A small helical binder to ferrihemoglobin reductase from Hexamita inflata faces a mixed surface. Aromatic and aliphatic side chains project from the target's helices, while nearby loops expose polar backbone groups. The chemical problem is to cover the nonpolar groups without burying the polar ones unpartnered.

Target sequence: MHRGKVHPSLKYFLDSLKNYKIISREEAAKRMIKPEEVLQHNTLQDAWASYKGSVYNLTPYCKFHPGGVGSLTSYFGYDITKVTQGIHAFVNVEMFLSAVIVGTLDGEPLVPK

Starting binder: PSAEEIKEFASAMLNFRLFGYAQAIEELGSEKLEKAMKKIRRKIEEFMESEDNIEERLDELNDLLDEIEELVKEAQ

The two are predicted to dock like this:
Amino acid sequence: MHRGKVHPSLKYFLDSLKNYKIISREEAAKRMIKPEEVLQHNTLQDAWASYKGSVYNLTPYCKFHPGGVGSLTSYFGYDITKVTQGIHAFVNVEMFLSAVIVGTLDGEPLVPK
Amino acid sequence: PSAEEIKEFASAMLNFRLFGYAQAIEELGSEKLEKAMKKIRRKIEEFMESEDNIEERLDELNDLLDEIEELVKEAQ
């Protein structure tokens, strides 16, 4: 491994964040998003999800980690609160969500079939 | 970006990659994969608390992720 270099995927991820509707948590508390709007963002290239009453844009992650995201595509546009309950021992879910918040869910979460 | 910003975004990116592989753990039942996932989780937490060798630590984490990806491919 080359010392002193930022890993290429991290640099690319950081450069791409400018293009997404990511806002502060304080600002996200004021931006109400209906579940029907979340559902419109249901592709690998435009992926949102709701989690515990907040809405997140997962697109940056999907763009830079094509490996491992195939199991998640059925959740895009939907609430992921339940699906994440069983993986806490392995994954800090709030850590990856905290960086990509876009709003507050206004309505009943839509659960994937 | 500051070192703190780098750590926060790298940790977020790494945890998202682990989210995708966590579904494979439950389906594949691989003890090796489960052990590797728990190891990298601990290393990410140590990385967030570190104040030195940030790039070297990040290289180690990405190597562990590559190992996890290989274990998933082997288990499929």

All structures and binding changes described here were computed, and none was measured in the laboratory. Each mutant was made from, and compared with, the best design so far, called the parent. Residues belong to the binder unless identified as the target's.

## Mutant 1: Q23E

In the prediction, Q23E appeared to compromise binding. Gln23, in helix 1, had only grazed target Tyr75, whereas glutamate formed hydrogen bonds to target Ser71, including its backbone. However, the binder shifted, separating Ala12 from target Tyr61 and Phe16 from target Leu72. The new bonds may not have repaid the lost packing. The parent was retained.

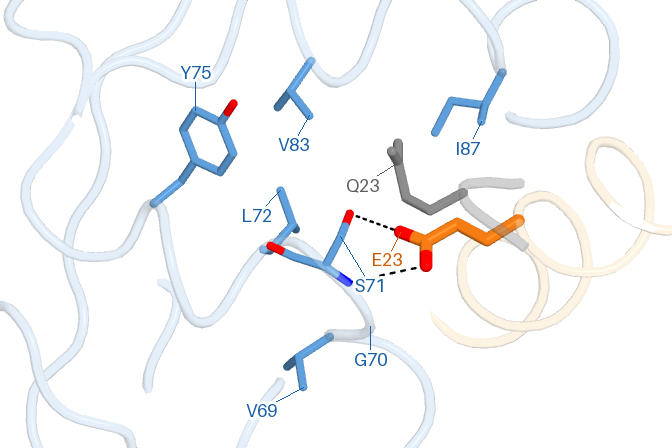
Q23E, with the old side chain in gray, the new in orange, and target residues including Ser71, Leu72 and Tyr75 in blue. Each close-up shows one of several predicted models, with close polar atoms joined by dashes; the discussion ignores those that don't recur across predictions.

## Mutant 2: E34N

The predicted effect of E34N on binding was neutral. Glutamate and asparagine at this helix 2 position both rested against target Phe90, suggesting that the contact did not need a negative charge. The substitution was not kept.

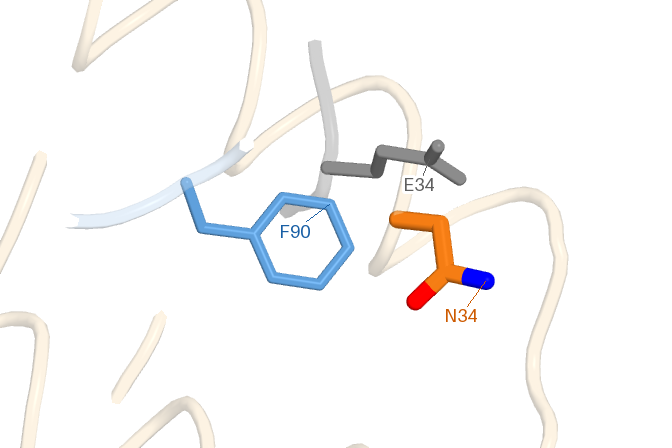
E34N beside target Phe90.

## Mutant 3: F16L, R41M, E56Y

With F16L, R41M and E56Y engineered in, the binder was predicted to be a far looser partner. Phe16 had contacted target Tyr61, Leu72 and Phe96, and Arg41, in helix 2, had hydrogen-bonded to the backbone of target His88. Glu56, in helix 3, had no lasting contact. The mutant could not be placed reliably on the target, leaving the cause unresolved, and it was discarded.

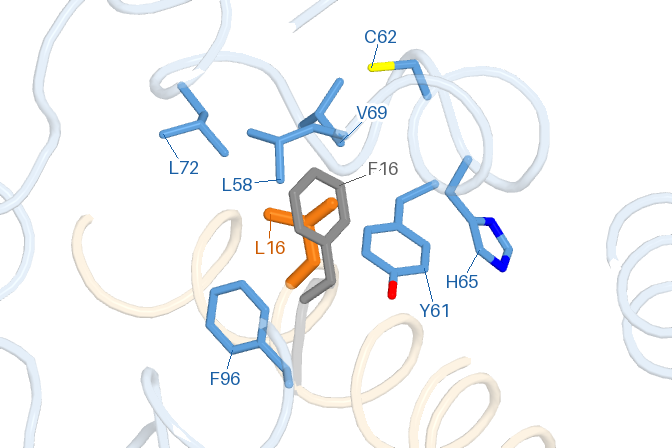
F16L among target residues including Tyr61, Leu72 and Phe96.

## Mutant 4: E8R

Modelled binding improved with E8R. Glu8, in helix 1, had brushed target Met95, and arginine also reached lightly to target Ser98 and Ala99. Such marginal contacts did not readily explain the gain, although the charge reversal may have helped. This mutant became the parent.

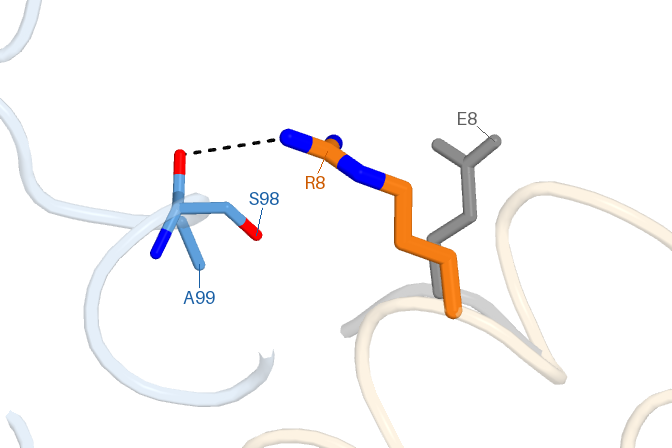
E8R with target Ser98 and Ala99.

## Mutant 5: F16V, M37Y, D66S

Carrying F16V, M37Y and D66S, the design was predicted to bind far worse than the parent. Val16 lost phenylalanine's contacts with target Val69 and Leu72. Tyr37 kept methionine's contact with target Phe90 and added hydrogen bonds to the target backbone at Phe90 and Val91, while position 66 stayed off the interface. Valine, short and poorly suited to helices, was a plausible cause but was not tested alone. The parent stood.

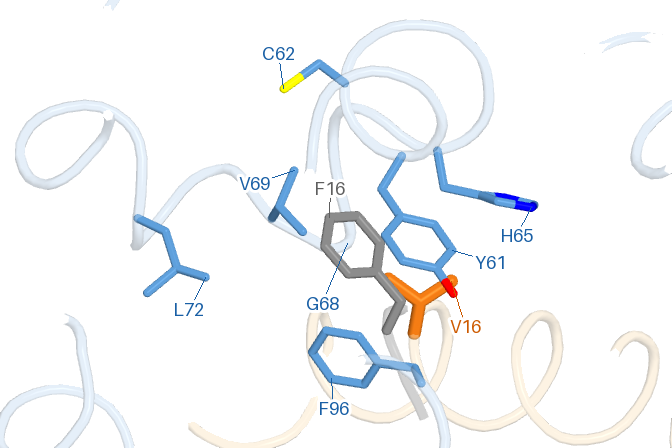
F16V among target residues including Tyr61, His65, Val69 and Leu72.

## Mutant 6: A10E, E26K

Together, A10E and E26K appeared to boost computed binding. Position 10 traded a glancing contact with target Leu10 for one with target His7. Lys26 reached target Gly86, whereas Glu26 had no regular partner, and Pro1 and Phe9 also altered their contacts. Lysine may have extended the interface along helix 1, but the credit could not be divided. Both substitutions were carried forward.

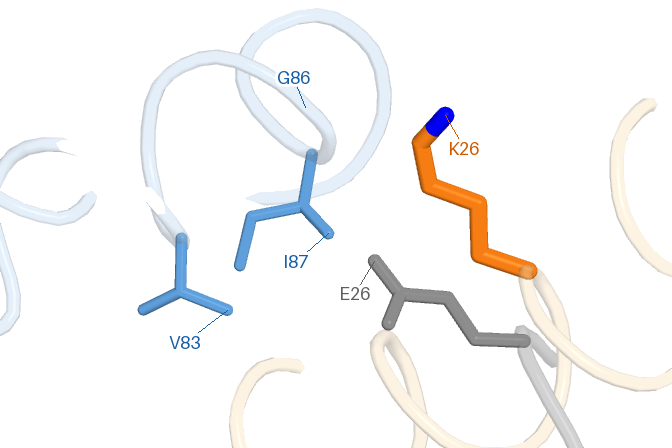
E26K with target Val83, Gly86 and Ile87.

## Mutant 7: Y21S, R41E

The predicted effect of Y21S with R41E was severely detrimental. Ser21 lost tyrosine's contact with target Gly68. Glu41 still touched target Phe90 but lacked arginine's hydrogen bonds to the target backbone at His88 and Val91. Arginine can donate hydrogen bonds to backbone carbonyls and a carboxylate cannot, which may explain part of the loss. Neither substitution was kept.

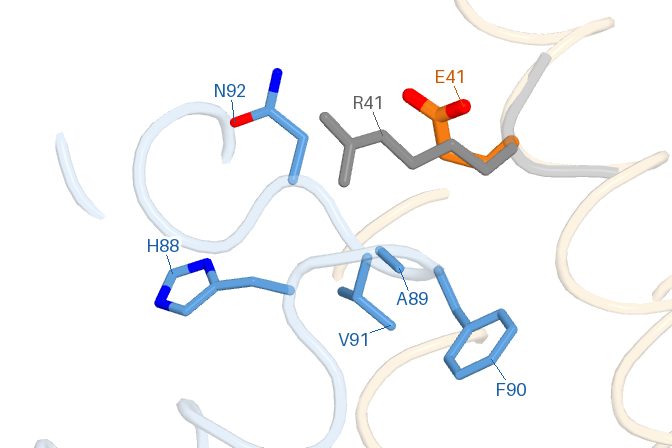
R41E with the target segment from His88 to Asn92.

## Mutant 8: E10D, F19K

Introducing E10D and F19K made the binder a much looser partner in the prediction. Glu10 had been peripheral, but Phe19 had nestled among target Leu72, Tyr75, Ile80, Ile87 and Phe96. No dependable arrangement of the mutant complex emerged. The cost of burying a charge in that nonpolar pocket seemed the likelier explanation, and the mutant was dropped.

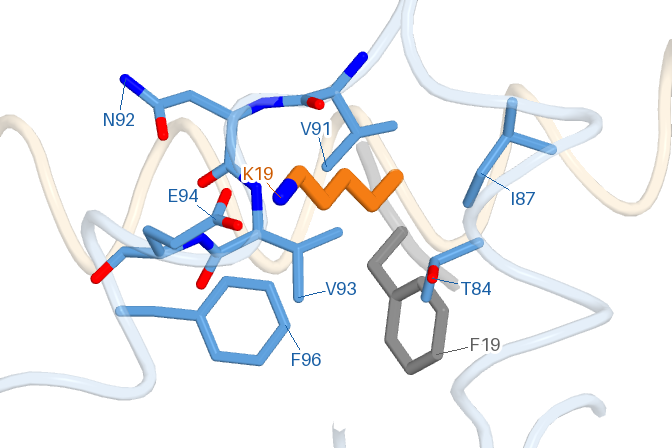
F19K, with the mutant laid onto the parent's pose, near target residues including Thr84, Ile87, Val91 and Phe96.

## Mutant 9: S11D, R41T

Predicted binding worsened with S11D and R41T. Aspartate preserved serine's contact with target Met95, but Thr41, probably too short, gave up all of arginine's interactions. The binder shifted, bringing helix 3 against target His7 and Leu10 while Met13 and Arg17 left target His65. The parent was retained.

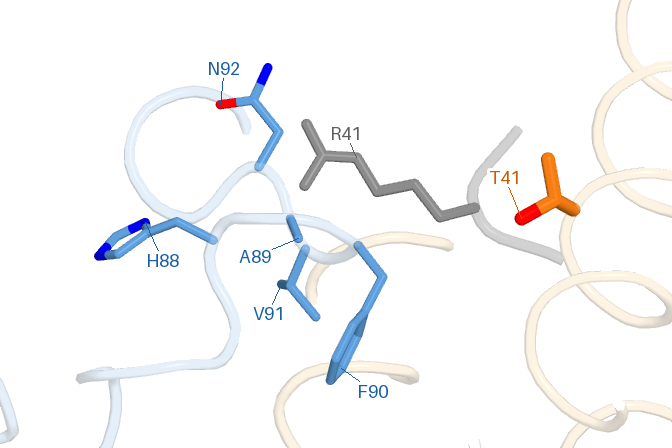
R41T with target His88, Ala89, Phe90, Val91 and Asn92.

## Mutant 10: L18F

With L18F alone, the design was expected to bind far worse than the parent. Both side chains contacted target Val91, but in the mutant Arg41 lost its hydrogen bond to that residue's backbone. Lys26 and Lys38 also parted from target Gly86 and Ala89, respectively. The larger ring may have crowded its neighbors, and Leu18 stayed.

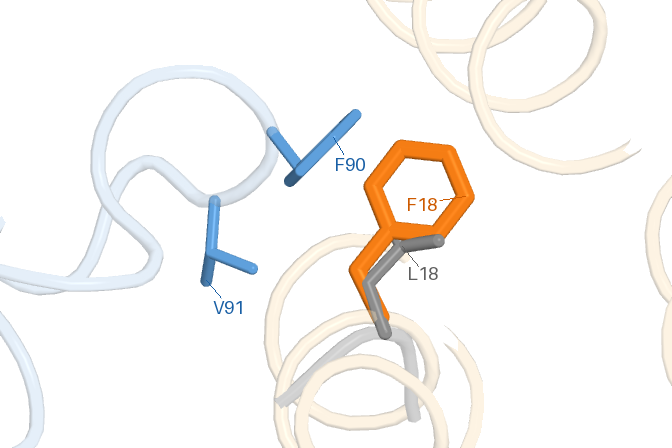
L18F beside target Phe90 and Val91.

## Mutant 11: F19L

F19L appeared to compromise modelled binding severely. Leucine still met target Leu72 and Phe96 but no longer reached target Tyr75, Ile80 or Ile87, and neighboring Leu18, Tyr21 and Gln23 lost contacts too. This single substitution suggested that nonpolar character was insufficient, and that the pocket needed the ring's size or shape. Phe19 was retained.

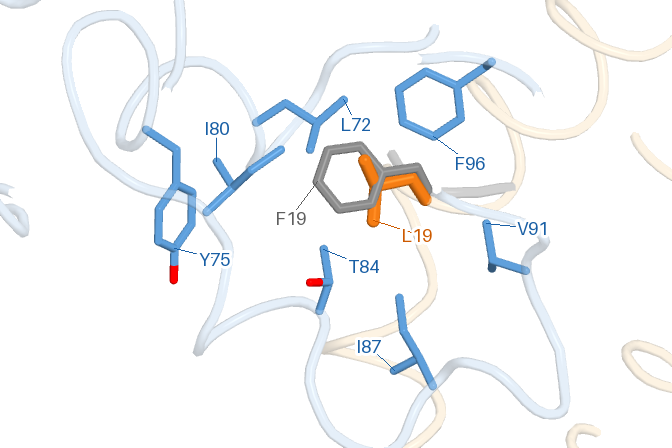
F19L among target residues including Leu72, Tyr75, Ile80, Ile87 and Phe96.

## Mutant 12: F9L, Q23E, L58V

The combined effect of F9L, Q23E and L58V on predicted binding was favorable. Phe9 had contacted target Ser9, Leu10, Phe13 and Phe64. Leu9 lay against target Leu10 and Leu14, while Ile6 gained target Leu10 and Met13 moved onto target Leu10 and Phe13. Glu23 touched target Tyr75 without glutamine's hydrogen bond, and position 58 remained out of contact.

Because Q23E alone had been unfavorable in an earlier parent, repacking around Leu9 was a reasonable but unproven explanation. All three substitutions entered the parent.

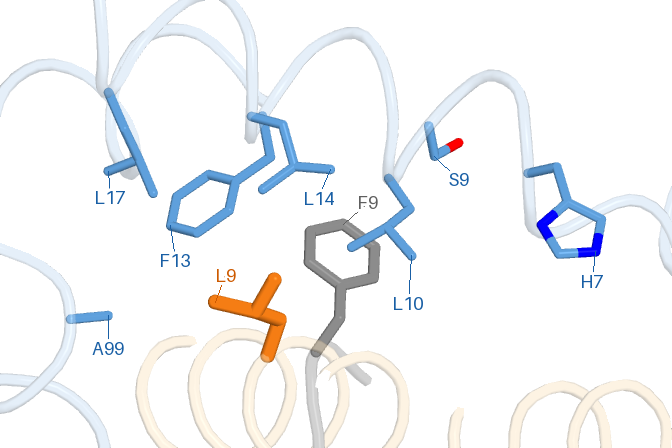
F9L with target residues including Ser9, Leu10, Phe13 and Leu14.

## Mutant 13: K38E

Engineering in K38E left the binder an essentially unchanged partner in the prediction. Glutamate, like lysine, lay against target Ala89 and Phe90, so the contact probably depended more on the side chain's methylene groups than on its charge. The parent kept Lys38.

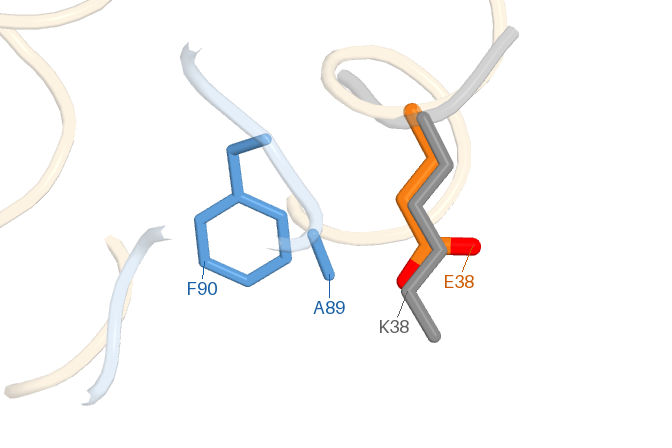
K38E beside target Ala89 and Phe90.

## Mutant 14: L9F, A12G, Y21L

Computed binding worsened sharply with L9F, A12G and Y21L. The restored Phe9 met target Phe13, Ile22 and Ala99 instead of target Leu10 and Leu14. Gly12 only skimmed target Met95 and Phe96, where alanine had fitted closely, and Leu21 lost tyrosine's hold on target Gly67 and Gly68. Any of these changes could have contributed, as could glycine's tendency to destabilize helices. The mutant was discarded.

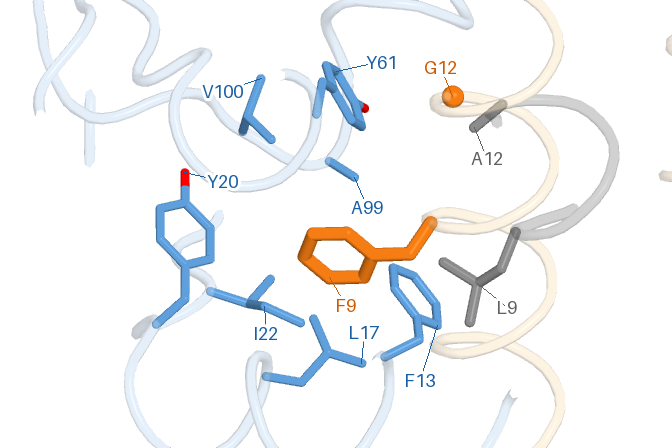
L9F and A12G with target residues including Phe13, Ile22, Tyr61 and Ala99.

## Mutant 15: E10K, S11L

Carrying E10K and S11L, the design was predicted to bind worse than the parent. Lys10 engaged target Leu10 more fully than glutamate had, but Leu11 made less contact with target Met95 than serine had. That methionine also lost Ala12 and met Ile44 and Met48 instead. The bulkier leucine may have displaced it from helix 1. Neither substitution was adopted.

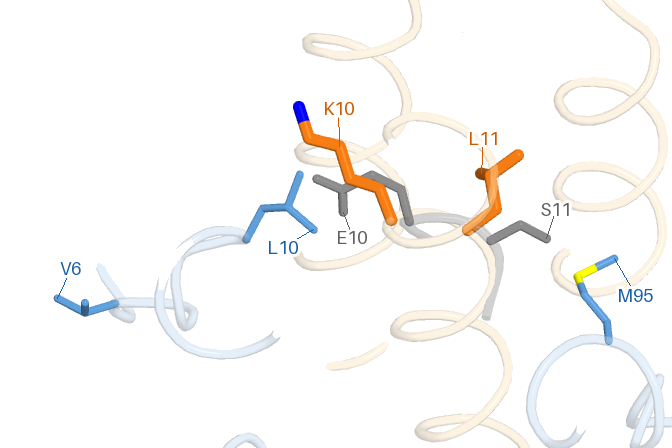
E10K and S11L with target Val6, Leu10 and Met95.

## Mutant 16: E10L, F19V

E10L with F19V appeared to weaken predicted binding greatly. Position 10 still made only faint contacts. Val19 gained target Val91 but lost target Tyr75 and Thr84, and the binder shifted, drawing Ile6 and Leu9 away from target Leu10. An underfilled pocket would be consistent with F19L, though E10L may have contributed. The parent stood.

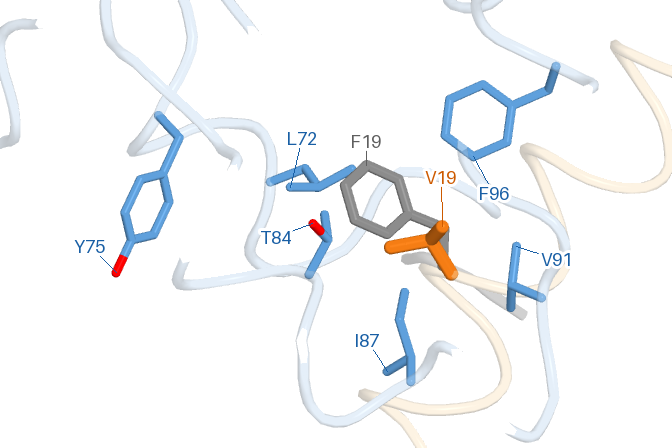
F19V among target Leu72, Tyr75, Thr84, Ile87, Val91 and Phe96.

## Mutant 17: E55T

The computed effect of E55T was neutral. Glu55 had grazed target Lys5 and Val6, and threonine had no persistent partner. Farther along helix 3, Asn62 and Asp66 gained contacts near the target's N terminus without evident benefit. The substitution was not kept.

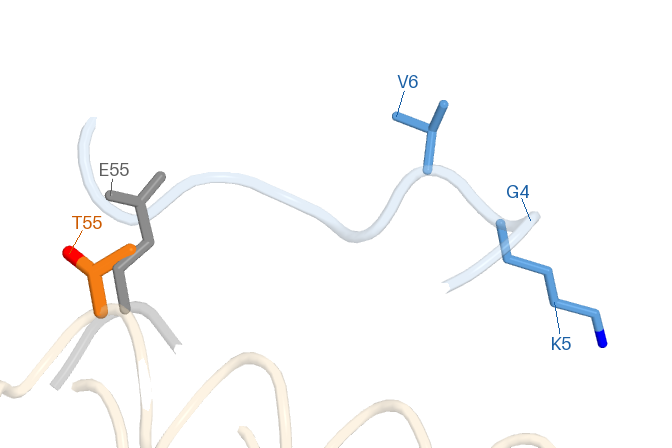
E55T with target Gly4, Lys5 and Val6.

## The resulting design

Mutant 12 was the best design overall. It carried E8R, F9L, A10E, Q23E, E26K and L58V, and was predicted to bind far better than the starting binder, through a confidently modelled interface.

Final binder: PSAEEIKRLESAMLNFRLFGYAEAIKELGSEKLEKAMKKIRRKIEEFMESEDNIEERVDELNDLLDEIEELVKEAQ

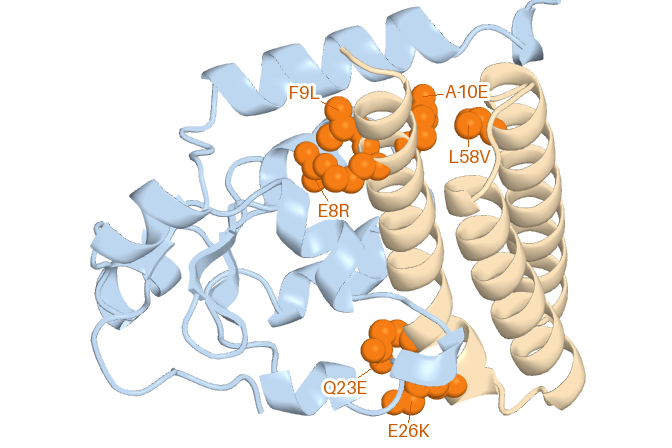
The final complex, with the target in pale blue, the binder in pale orange and the side chains that differ from the start as orange spheres.

The predictions favored an interface carried by a closely fitted, largely nonpolar face of helix 1. The clearest preference was for the ring of Phe19 among target Leu72, Tyr75, Ile87 and Phe96, with leucine rather than phenylalanine at position 18. Phe16 covered target Tyr61 and Val69, and Tyr21 lay over target Gly67 and Gly68, although both were replaced only alongside other substitutions. The flexible nonpolar side chains of Ile6, Leu9 and Met13 surrounded target Leu10. Near the edge, arginine was preferred to glutamate at position 8.

Among polar contacts, the predictions favored a long hydrogen-bond donor at position 41, reaching the backbone of target His88. Every mutant lacking Arg41 fared worse, though none isolated it. Asn15 and Gly20 also hydrogen-bonded to the target but were never varied. Positions 34, 38 and 55 each tolerated the change of charge tried there. On this computed evidence, the changes to avoid were a smaller or charged residue at position 19, added bulk at position 18 and, less certainly, the loss of Phe16, Tyr21 or Arg41.